# Fitting a nanobody to a chitin-binding domain, one step at a time

The chemical problem at this site was its mixed surface. Exposed tryptophans and a tyrosine lay among charged and polar groups, mostly on loops, so a binder had to cover the rings without stranding hydrogen-bond partners. The target was a chitin-binding type-2 domain-containing protein from Schizophora flies.

Target sequence: MSTATAHLPIQKRKFHEHSGEPGCQGLEEVNRMFRNFWDPTAYWVCDKQGTRARLQRCPQSQLYSEELGRCVHYADWAWTDPKEPPSRPKPTSQSVSKQ

Starting nanobody: DVQLVESGGGLVQPGGSLRLSCAASGFTFSPLLMGWFRQAPGKEREFIGAILVFKGKTWYAYSEKGRFTISRDNSKNTLYLQMNSLRPEDTAVYYCAARSRDGSSNDIYDYWGQGTLVTVSS

Predicted structure:
């Protein structure tokens, strides 16, 4: 994952420590699309419970709309506050602490 | 041919400020978005924030906690990162990146600059 002008107006800042990748731990996540918090040209998909989510790209000139659950042309895309996925990926190494 | 060239890195004391620039050239159409990333020694590359070029909307990684501001000068096709209240943990190579409209790259952004080093040290 080497995994998001004129001067900007003051806006409320949204701070996301992670890319929105879902954990894919529940059946309710399977075959659903999840917003990538950092890159609206892509979204996450859980293909199978318990496996890592897959990154998927929108077609050219489109951005993923969490509100509509699909990619839309960038002219129709509107920012909404991201919603957290139901689960998060499991930590990759928690059983051994060395050094 | 598309190029992104970062500048403005250097050595700064803790608590200081620095503005990075990214000059973009060679795009037939403006990119959909541009962004800043960084990579500290021994760590994976980290998202800092991005701007949606068409609408000017920005968003940021939580770790920045309001210290960094992204802006873009459309007349010069230049992206900026204003960094304030710098801390030693901000030491990293900082990269500008762009996502084109055609989306042909295997990475999360299609085009990357070479990076500019920021060192925060007392």
């Amino acid at each position: 994952m080497s995994t998001a002008t004129a001067h900007l107006p003051i806006q409320k800042r949204k701070f996301h420590e992670h890319s929105g990748e879902p954990g894919c731990q529940g059946l309710e996540e399977v075959n659903r699309m999840f917003r990538n918090f950092w890159d609206p040209t892509a979204y996450w998909v859980c293909d199978k419970q318990g496996t890592r989510a897959r990154l998927q790209r929108c077609p050219q000139s489109q951005l993923y709309s969490e509100e509509l659950g699909r990619c839309v042309h960038y002219a129709d895309w509107a920012w909404t506050d991201p919603k957290e996925p139901p689960s998060r990926p499991k930590p990759t190494s928690q059983s051994v602490s060395k050094q | 041919d598309v190029q992104l060239v970062e500048s403005g890195g250097g050595l700064v004391q803790p608590g200081g400020s620095l503005r990075l620039s990214c000059a973009a050239s060679g795009f037939t159409f403006s990119p959909l978005l541009m962004g800043w990333f960084r990579q500290a020694p021994g760590k994976e590359r980290e998202f800092i924030g991005a701007i949606l070029v068409f609408k000017g909307k920005t968003w940021y990684a939580y770790s920045e906690k309001g210290r960094f501001t992204i802006s873009r000068d459309n007349s010069k096709n230049t992206l900026y990162l204003q960094m304030n209240s710098l801390r030693p943990e901000d030491t990293a190579v900082y990269y500008c990146a762009a996502r084109s409209r055609d989306g042909s790259s295997n990475d999360i952004y299609d085009y990357w600059g070479q990076g500019t080093l920021v060192t925060v040290s007392s």

All structures and outcomes here were computed, and none was measured. Numbering runs sequentially along each chain, without an antibody scheme. Every replacement was in the binder, and each step was compared with the template, meaning the best design up to that point.

## Step 1: R99L

After R99L, the binder was predicted to hold the target far more loosely than the template did. This CDR3 arginine had rested against target T41 and R57, and the leucine variant could not be placed reliably. Removing a positive charge beside R57 looked sensible electrostatically, but arginine's reach or polarity apparently mattered more.

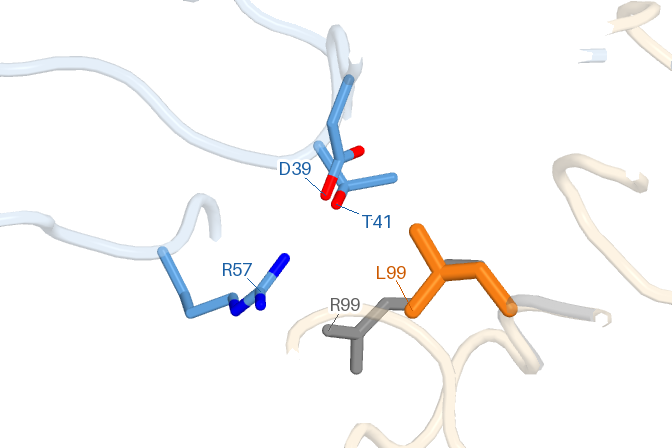
R99L laid onto the template's pose, with the old side chain gray, the new one orange, and target D39, T41 and R57 blue. Here and below, any dashes link polar atoms that lie close in one sampled model; the text follows the consensus of the predictions, so the two can differ.

## Step 2: R101H

As for R101H, the binder ended up binding better in the prediction, and this became the template. The CDR3 histidine kept the backbone-to-backbone hydrogen bond with target S61, added a side-chain bond to it, and lay against target Y74, where arginine had hydrogen-bonded. A compact polar ring plausibly suited both neighbours. The binder shifted, giving up bonds from its K55 to target W77 and from its I108 backbone to target R57.

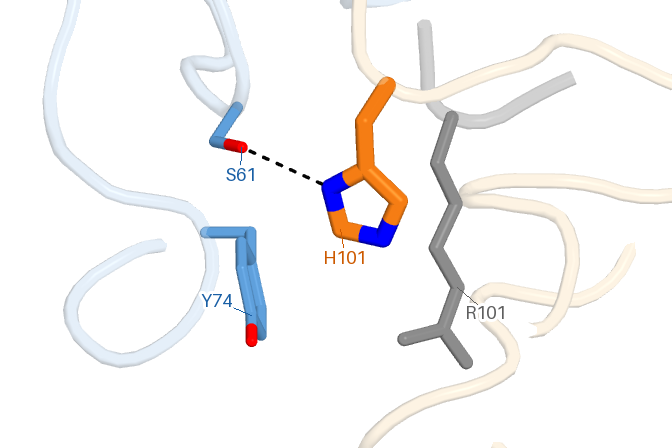
R101H beside target S61 and Y74.

## Step 3: W59M, R99W and I108Y

The W59M/R99W/I108Y variant's affinity was estimated to be far lower than the template's. In CDR2, W59 had covered target P40 and W79, while in CDR3, R99 had hydrogen-bonded to target T41 and I108 had touched target W38 and D39. No dependable pose emerged, and no single replacement could be blamed.

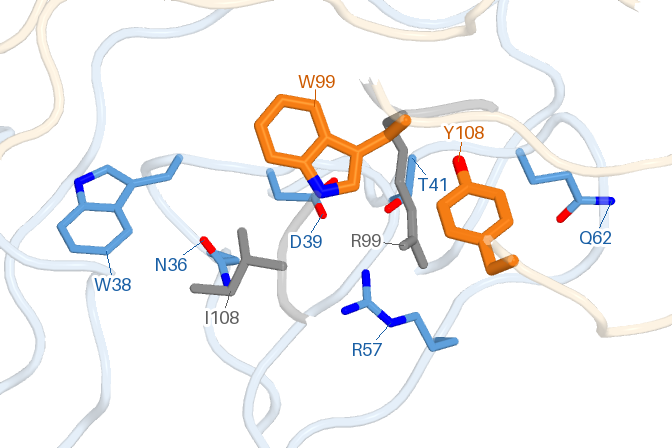
I108Y and R99W laid onto the template's pose near target W38, D39, T41 and R57.

## Step 4: H101V

After H101V, the modelled grip was much looser than the template's. Valine only grazed target Q60 and S61, losing histidine's hydrogen bonds and its contact with target Y74. Binder F54 also left target A75. A short, branched hydrocarbon probably offered neither the reach nor the polarity needed.

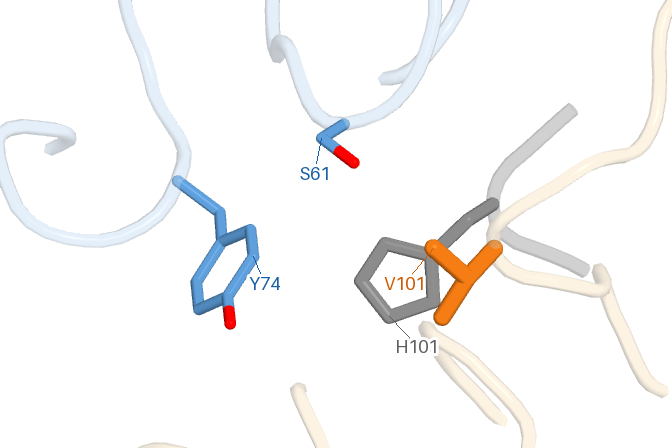
H101V beside target S61 and Y74.

## Step 5: I108W

As for I108W, the binder was expected to bind about as well as before, so the template stayed. Tryptophan kept contact with target W38 but not D39. As the pose shifted, binder W59 replaced binder Y109 in hydrogen-bonding to the W38 backbone, and binder K55 regained its bond to target W77. Gains and losses may have cancelled.

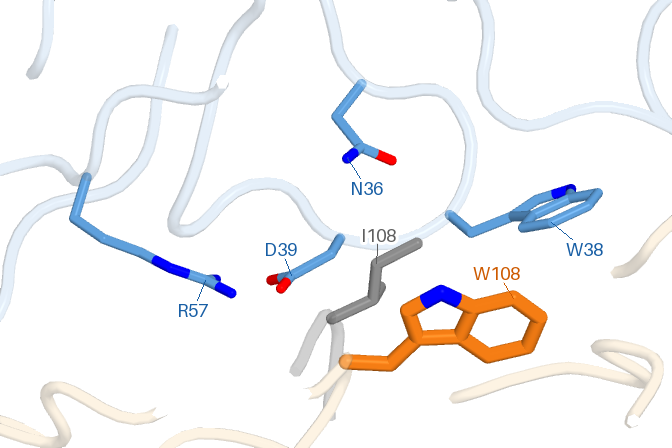
I108W among target N36, W38, D39 and R57.

## Step 6: F54R, R99Y and Y109V

Estimated affinity for F54R/R99Y/Y109V fell far below the template's. F54 in CDR2 had covered target Y74 and A75, while R99 and Y109 in CDR3 had hydrogen-bonded to target T41 and the W38 backbone, respectively. Without a trustworthy pose, lost packing could not be separated from lost polar contacts.

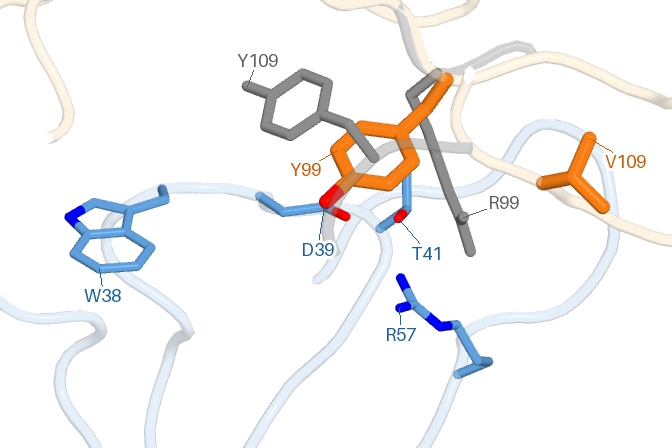
R99Y and Y109V laid onto the template's pose near target W38, D39, T41 and R57.

## Step 7: I108V

After I108V, the binder was predicted to hold on more loosely than the template. Valine still touched target D39 but no longer W38, suggesting that the extra carbon had supplied useful reach. The shifted binder also lost Y109's bond to the target W38 backbone, although its K55 bonded to target W77 again.

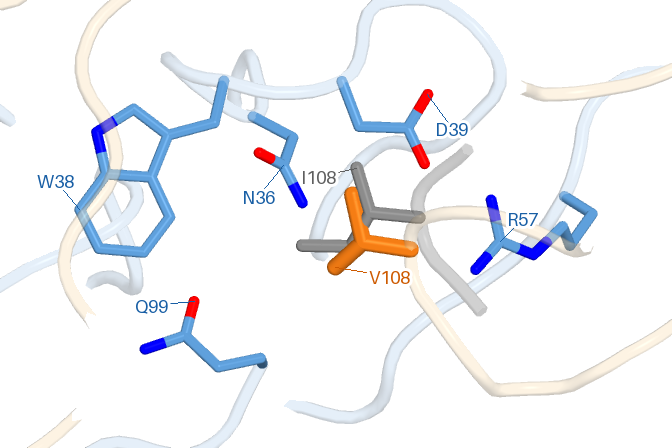
I108V among target N36, W38, D39 and R57.

## Step 8: H101L

As for H101L, computed binding ended up worse. Leucine preserved contact with target Y74, but the hydrogen bonds to target S61 disappeared. The pose moved, taking binder F54 off target A75 and restoring binder K55's bond to target W77. Reaching Y74 may explain why leucine cost less than valine.

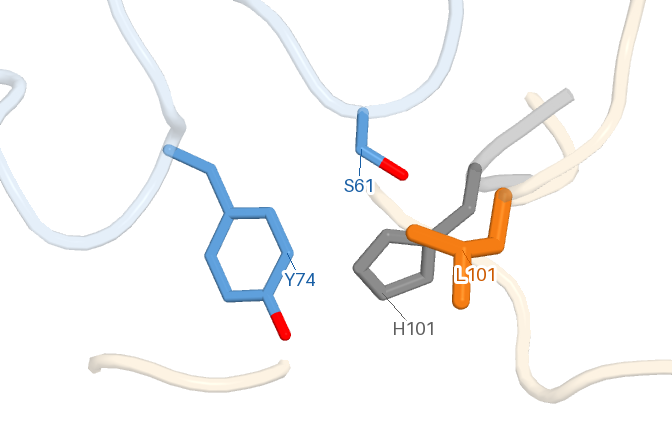
H101L beside target S61 and Y74.

## Step 9: L52R, F54P and Y109F

The L52R/F54P/Y109F variant's affinity was estimated to be much lower than the template's. L52 in CDR2 had nestled against target L63 and W77, an awkward setting for a charge. Proline removed the ring covering target Y74 and A75, and phenylalanine lacked Y109's hydroxyl for bonding to the target W38 backbone. Any of these could have hurt, and the variant had no reliable placement.

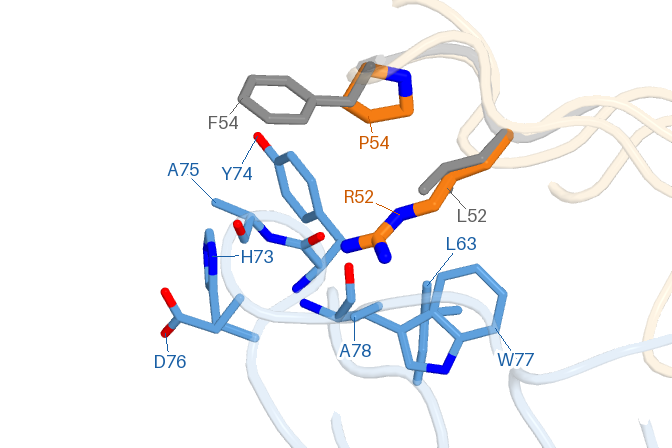
L52R and F54P laid onto the template's pose near target L63, Y74, A75 and W77.

## Step 10: G103S, S104T and I108W

After G103S, S104T and I108W, the binder was predicted to hold on more tightly, and all three CDR3 replacements entered the template. Position 103 went from brushing target R57 to brushing Q60, while T104 settled against Q60 where serine had lacked a steady partner. W108 touched target W38 and D39 and hydrogen-bonded to D39, which isoleucine's side chain could not do.

The pose shifted, bringing binder W59 and framework A61 against target W38, with W59 also bonding to its backbone. Binder L32, L33 and R99 lost their packing against target L63, P40 and T41, respectively. Since I108W alone had changed little, its neighbours may have helped position the indole.

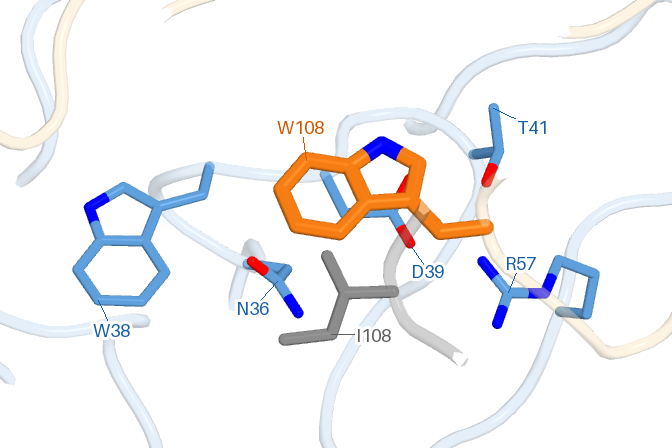
I108W among target W38, D39, T41 and R57.

## Step 11: R99L, N106T and W108I

As for R99L, N106T and W108I together, predicted binding ended up far worse. In the template's CDR3, R99 had sat near target R57, the N106 backbone had bonded to that arginine, and W108 had engaged target W38 and D39. The variant's placement was too uncertain to apportion the loss.

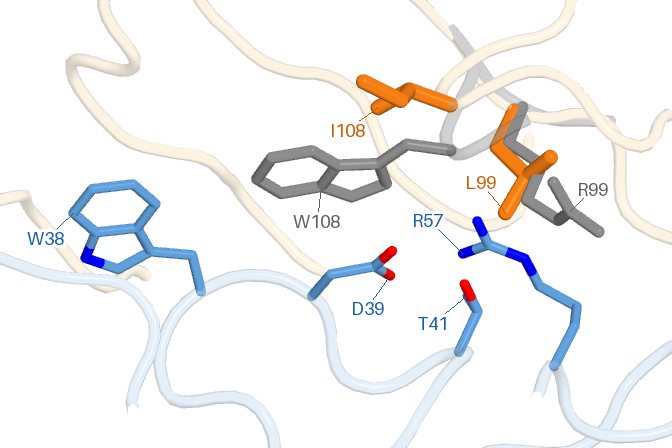
W108I and R99L laid onto the template's pose near target W38, D39, T41 and R57.

## Step 12: W108L

The W108L variant's estimated affinity was lower than the template's. Leucine touched target D39 but could not hydrogen-bond to it, and it missed target W38. Binder W59 and A61 also came off W38, while binder L33 and R99 returned to target P40 and T41. The indole thus seemed to support the pose adopted in step 10.

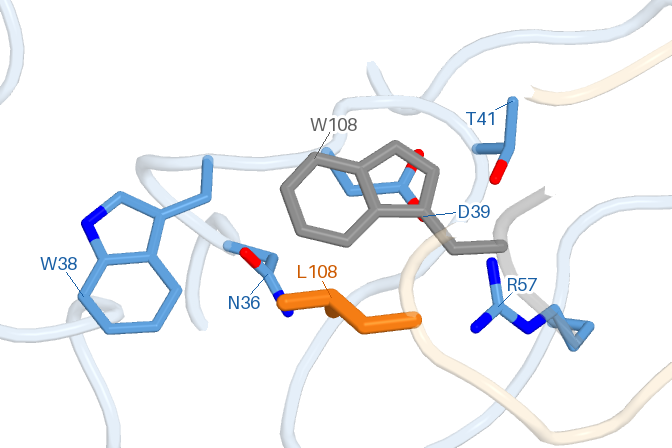
W108L among target W38, D39, T41 and R57.

## Step 13: W108I

After W108I, the modelled hold was looser than the template's. Isoleucine likewise stayed against target D39, without the hydrogen bond or the contact with target W38. This reversal isolated position 108: with binder S103 and T104 present, tryptophan had an advantage it had not shown in step 5.

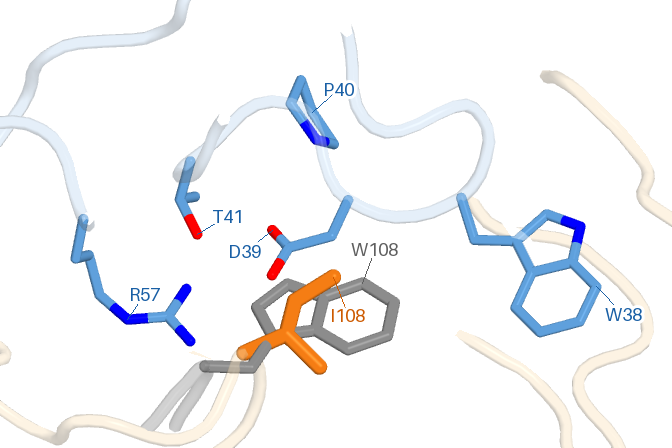
W108I among target W38, D39, P40 and T41.

## Step 14: R99L, H101W and D107Q

As for R99L, H101W and D107Q, the binder was expected to bind far worse. It adopted a different pose, with L99 against target D39 and W101 against target P59 and Q60, away from histidine's partners S61 and Y74. Binder Q107 had no lasting contact, where aspartate had skimmed target R57. Because R99L had been damaging alone, this said little about tryptophan at 101.

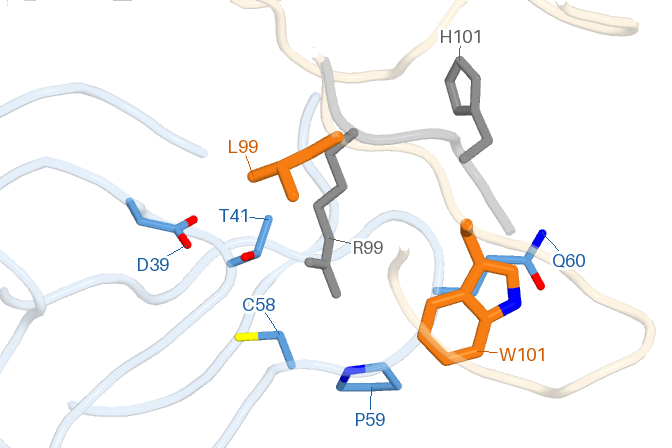
H101W and R99L near target D39, P59 and Q60, with the old binder laid onto the new pose.

## Step 15: T104N

The T104N variant's affinity was estimated to be close to the template's, and threonine stayed. Asparagine only brushed target Q60, where threonine had made fuller contact, so that packing probably contributed little.

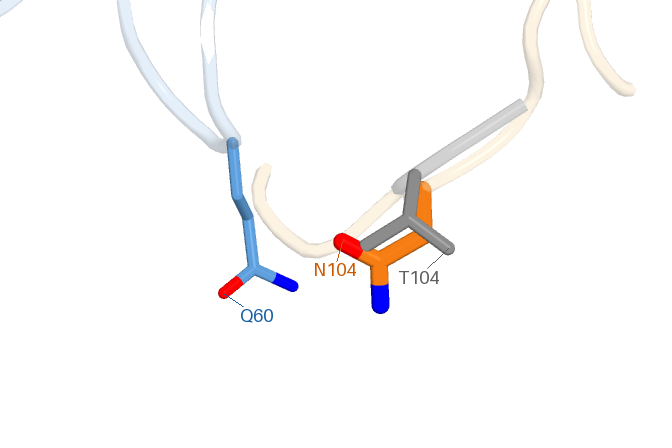
T104N beside target Q60.

## Step 16: K55F, R99L and N106T

After K55F, R99L and N106T, the predicted hold was looser than the template's. The binder sat differently, with F55 in CDR2 against target S61 and Y74 in place of lysine's bond to the W77 backbone. Binder L99 met target D39. The backbone bond from position 106 moved from target R57 to N36, and the threonine touched target W44 and L55. These contacts belonged to a rearranged interface, so they revealed little about each replacement alone.

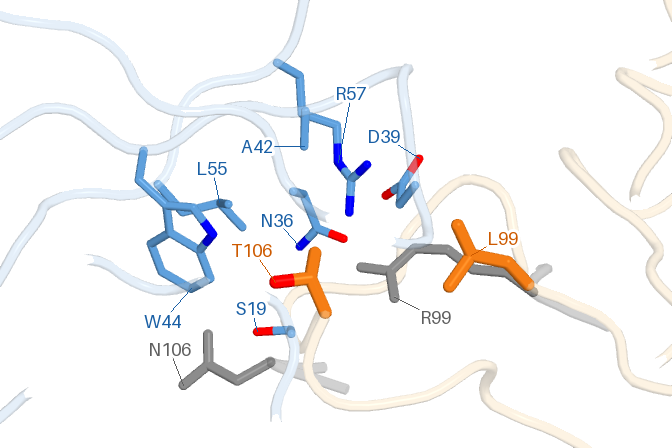
N106T and R99L near target N36, D39, W44 and L55, with the old binder laid onto the new pose.

## Step 17: D107E

As for D107E, computed binding ended up about as good as before, and the template was unchanged. Both acids made only glancing contact with target R57. Lengthening the side chain while keeping its charge apparently bought nothing.

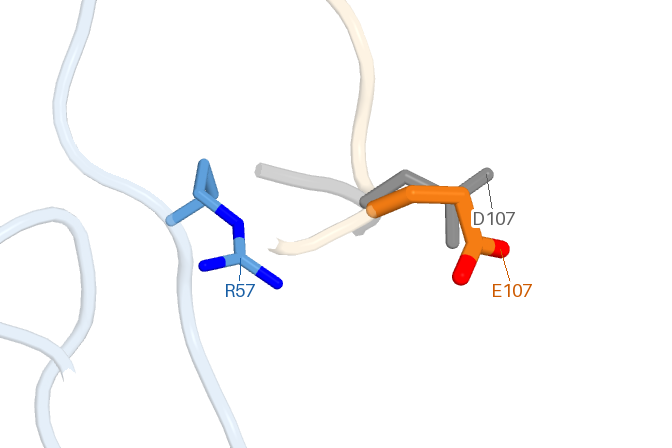
D107E beside target R57.

## Step 18: F54I, R99Q and D102P

Estimated affinity for F54I/R99Q/D102P was far below the template's. Binder I54 kept target Y74 but lost A75, and binder Q99 scarcely reached target R57. Proline in CDR3 lost the backbone bond that D102 had made to target Q60. The shifted pose also broke the bonds from binder H101 to target S61 and from binder W108 to target D39. Proline's rigidity and missing amide hydrogen may have contributed, but it was never tested alone.

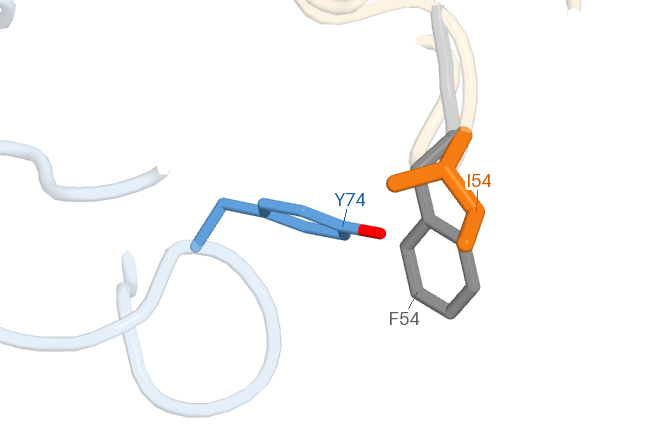
F54I beside target Y74, with the old binder laid onto the new pose.

## The best design and what this target wants

The best design came from step 10. It carried R101H, G103S, S104T and I108W, had a confidently modelled interface, and was predicted to bind far better than the start.

Final sequence: DVQLVESGGGLVQPGGSLRLSCAASGFTFSPLLMGWFRQAPGKEREFIGAILVFKGKTWYAYSEKGRFTISRDNSKNTLYLQMNSLRPEDTAVYYCAARSHDSTSNDWYDYWGQGTLVTVSS

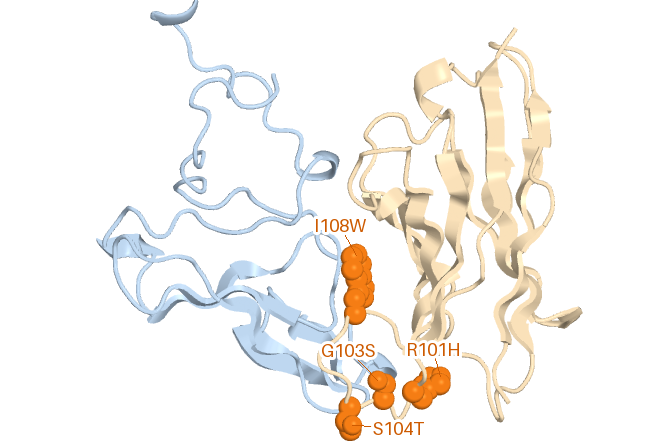
The whole final complex, with the target pale blue, the binder pale orange, and side chains that differ from the start as orange spheres.

The predictions favored rings that could also hydrogen-bond at two CDR3 positions: histidine at 101, against target S61 and Y74, and tryptophan at 108, against target W38 and D39. Tryptophan's advantage appeared alongside G103S and S104T, and aliphatic replacements of either ring fared worse. Binder positions 104 and 107 each tolerated a similar polar or acidic residue.

They also favored keeping binder R99 despite its proximity to target R57. Every variant lacking it fared worse, although only R99L was tested alone and the final contacts did not explain the preference.

CDR2 supplied hydrophobic cover, with L52 on target L63 and W77, F54 on target Y74 and A75, and W59 on target W38, P40 and W79. These positions changed only in combinations, so their individual needs remained less certain. On balance, the predictions favored keeping that face nonpolar or aromatic, preserving CDR3's backbone bonds to target R57, Q60 and S61, and avoiding combinations that put charge into the hydrophobic patch or proline into the contacting loops.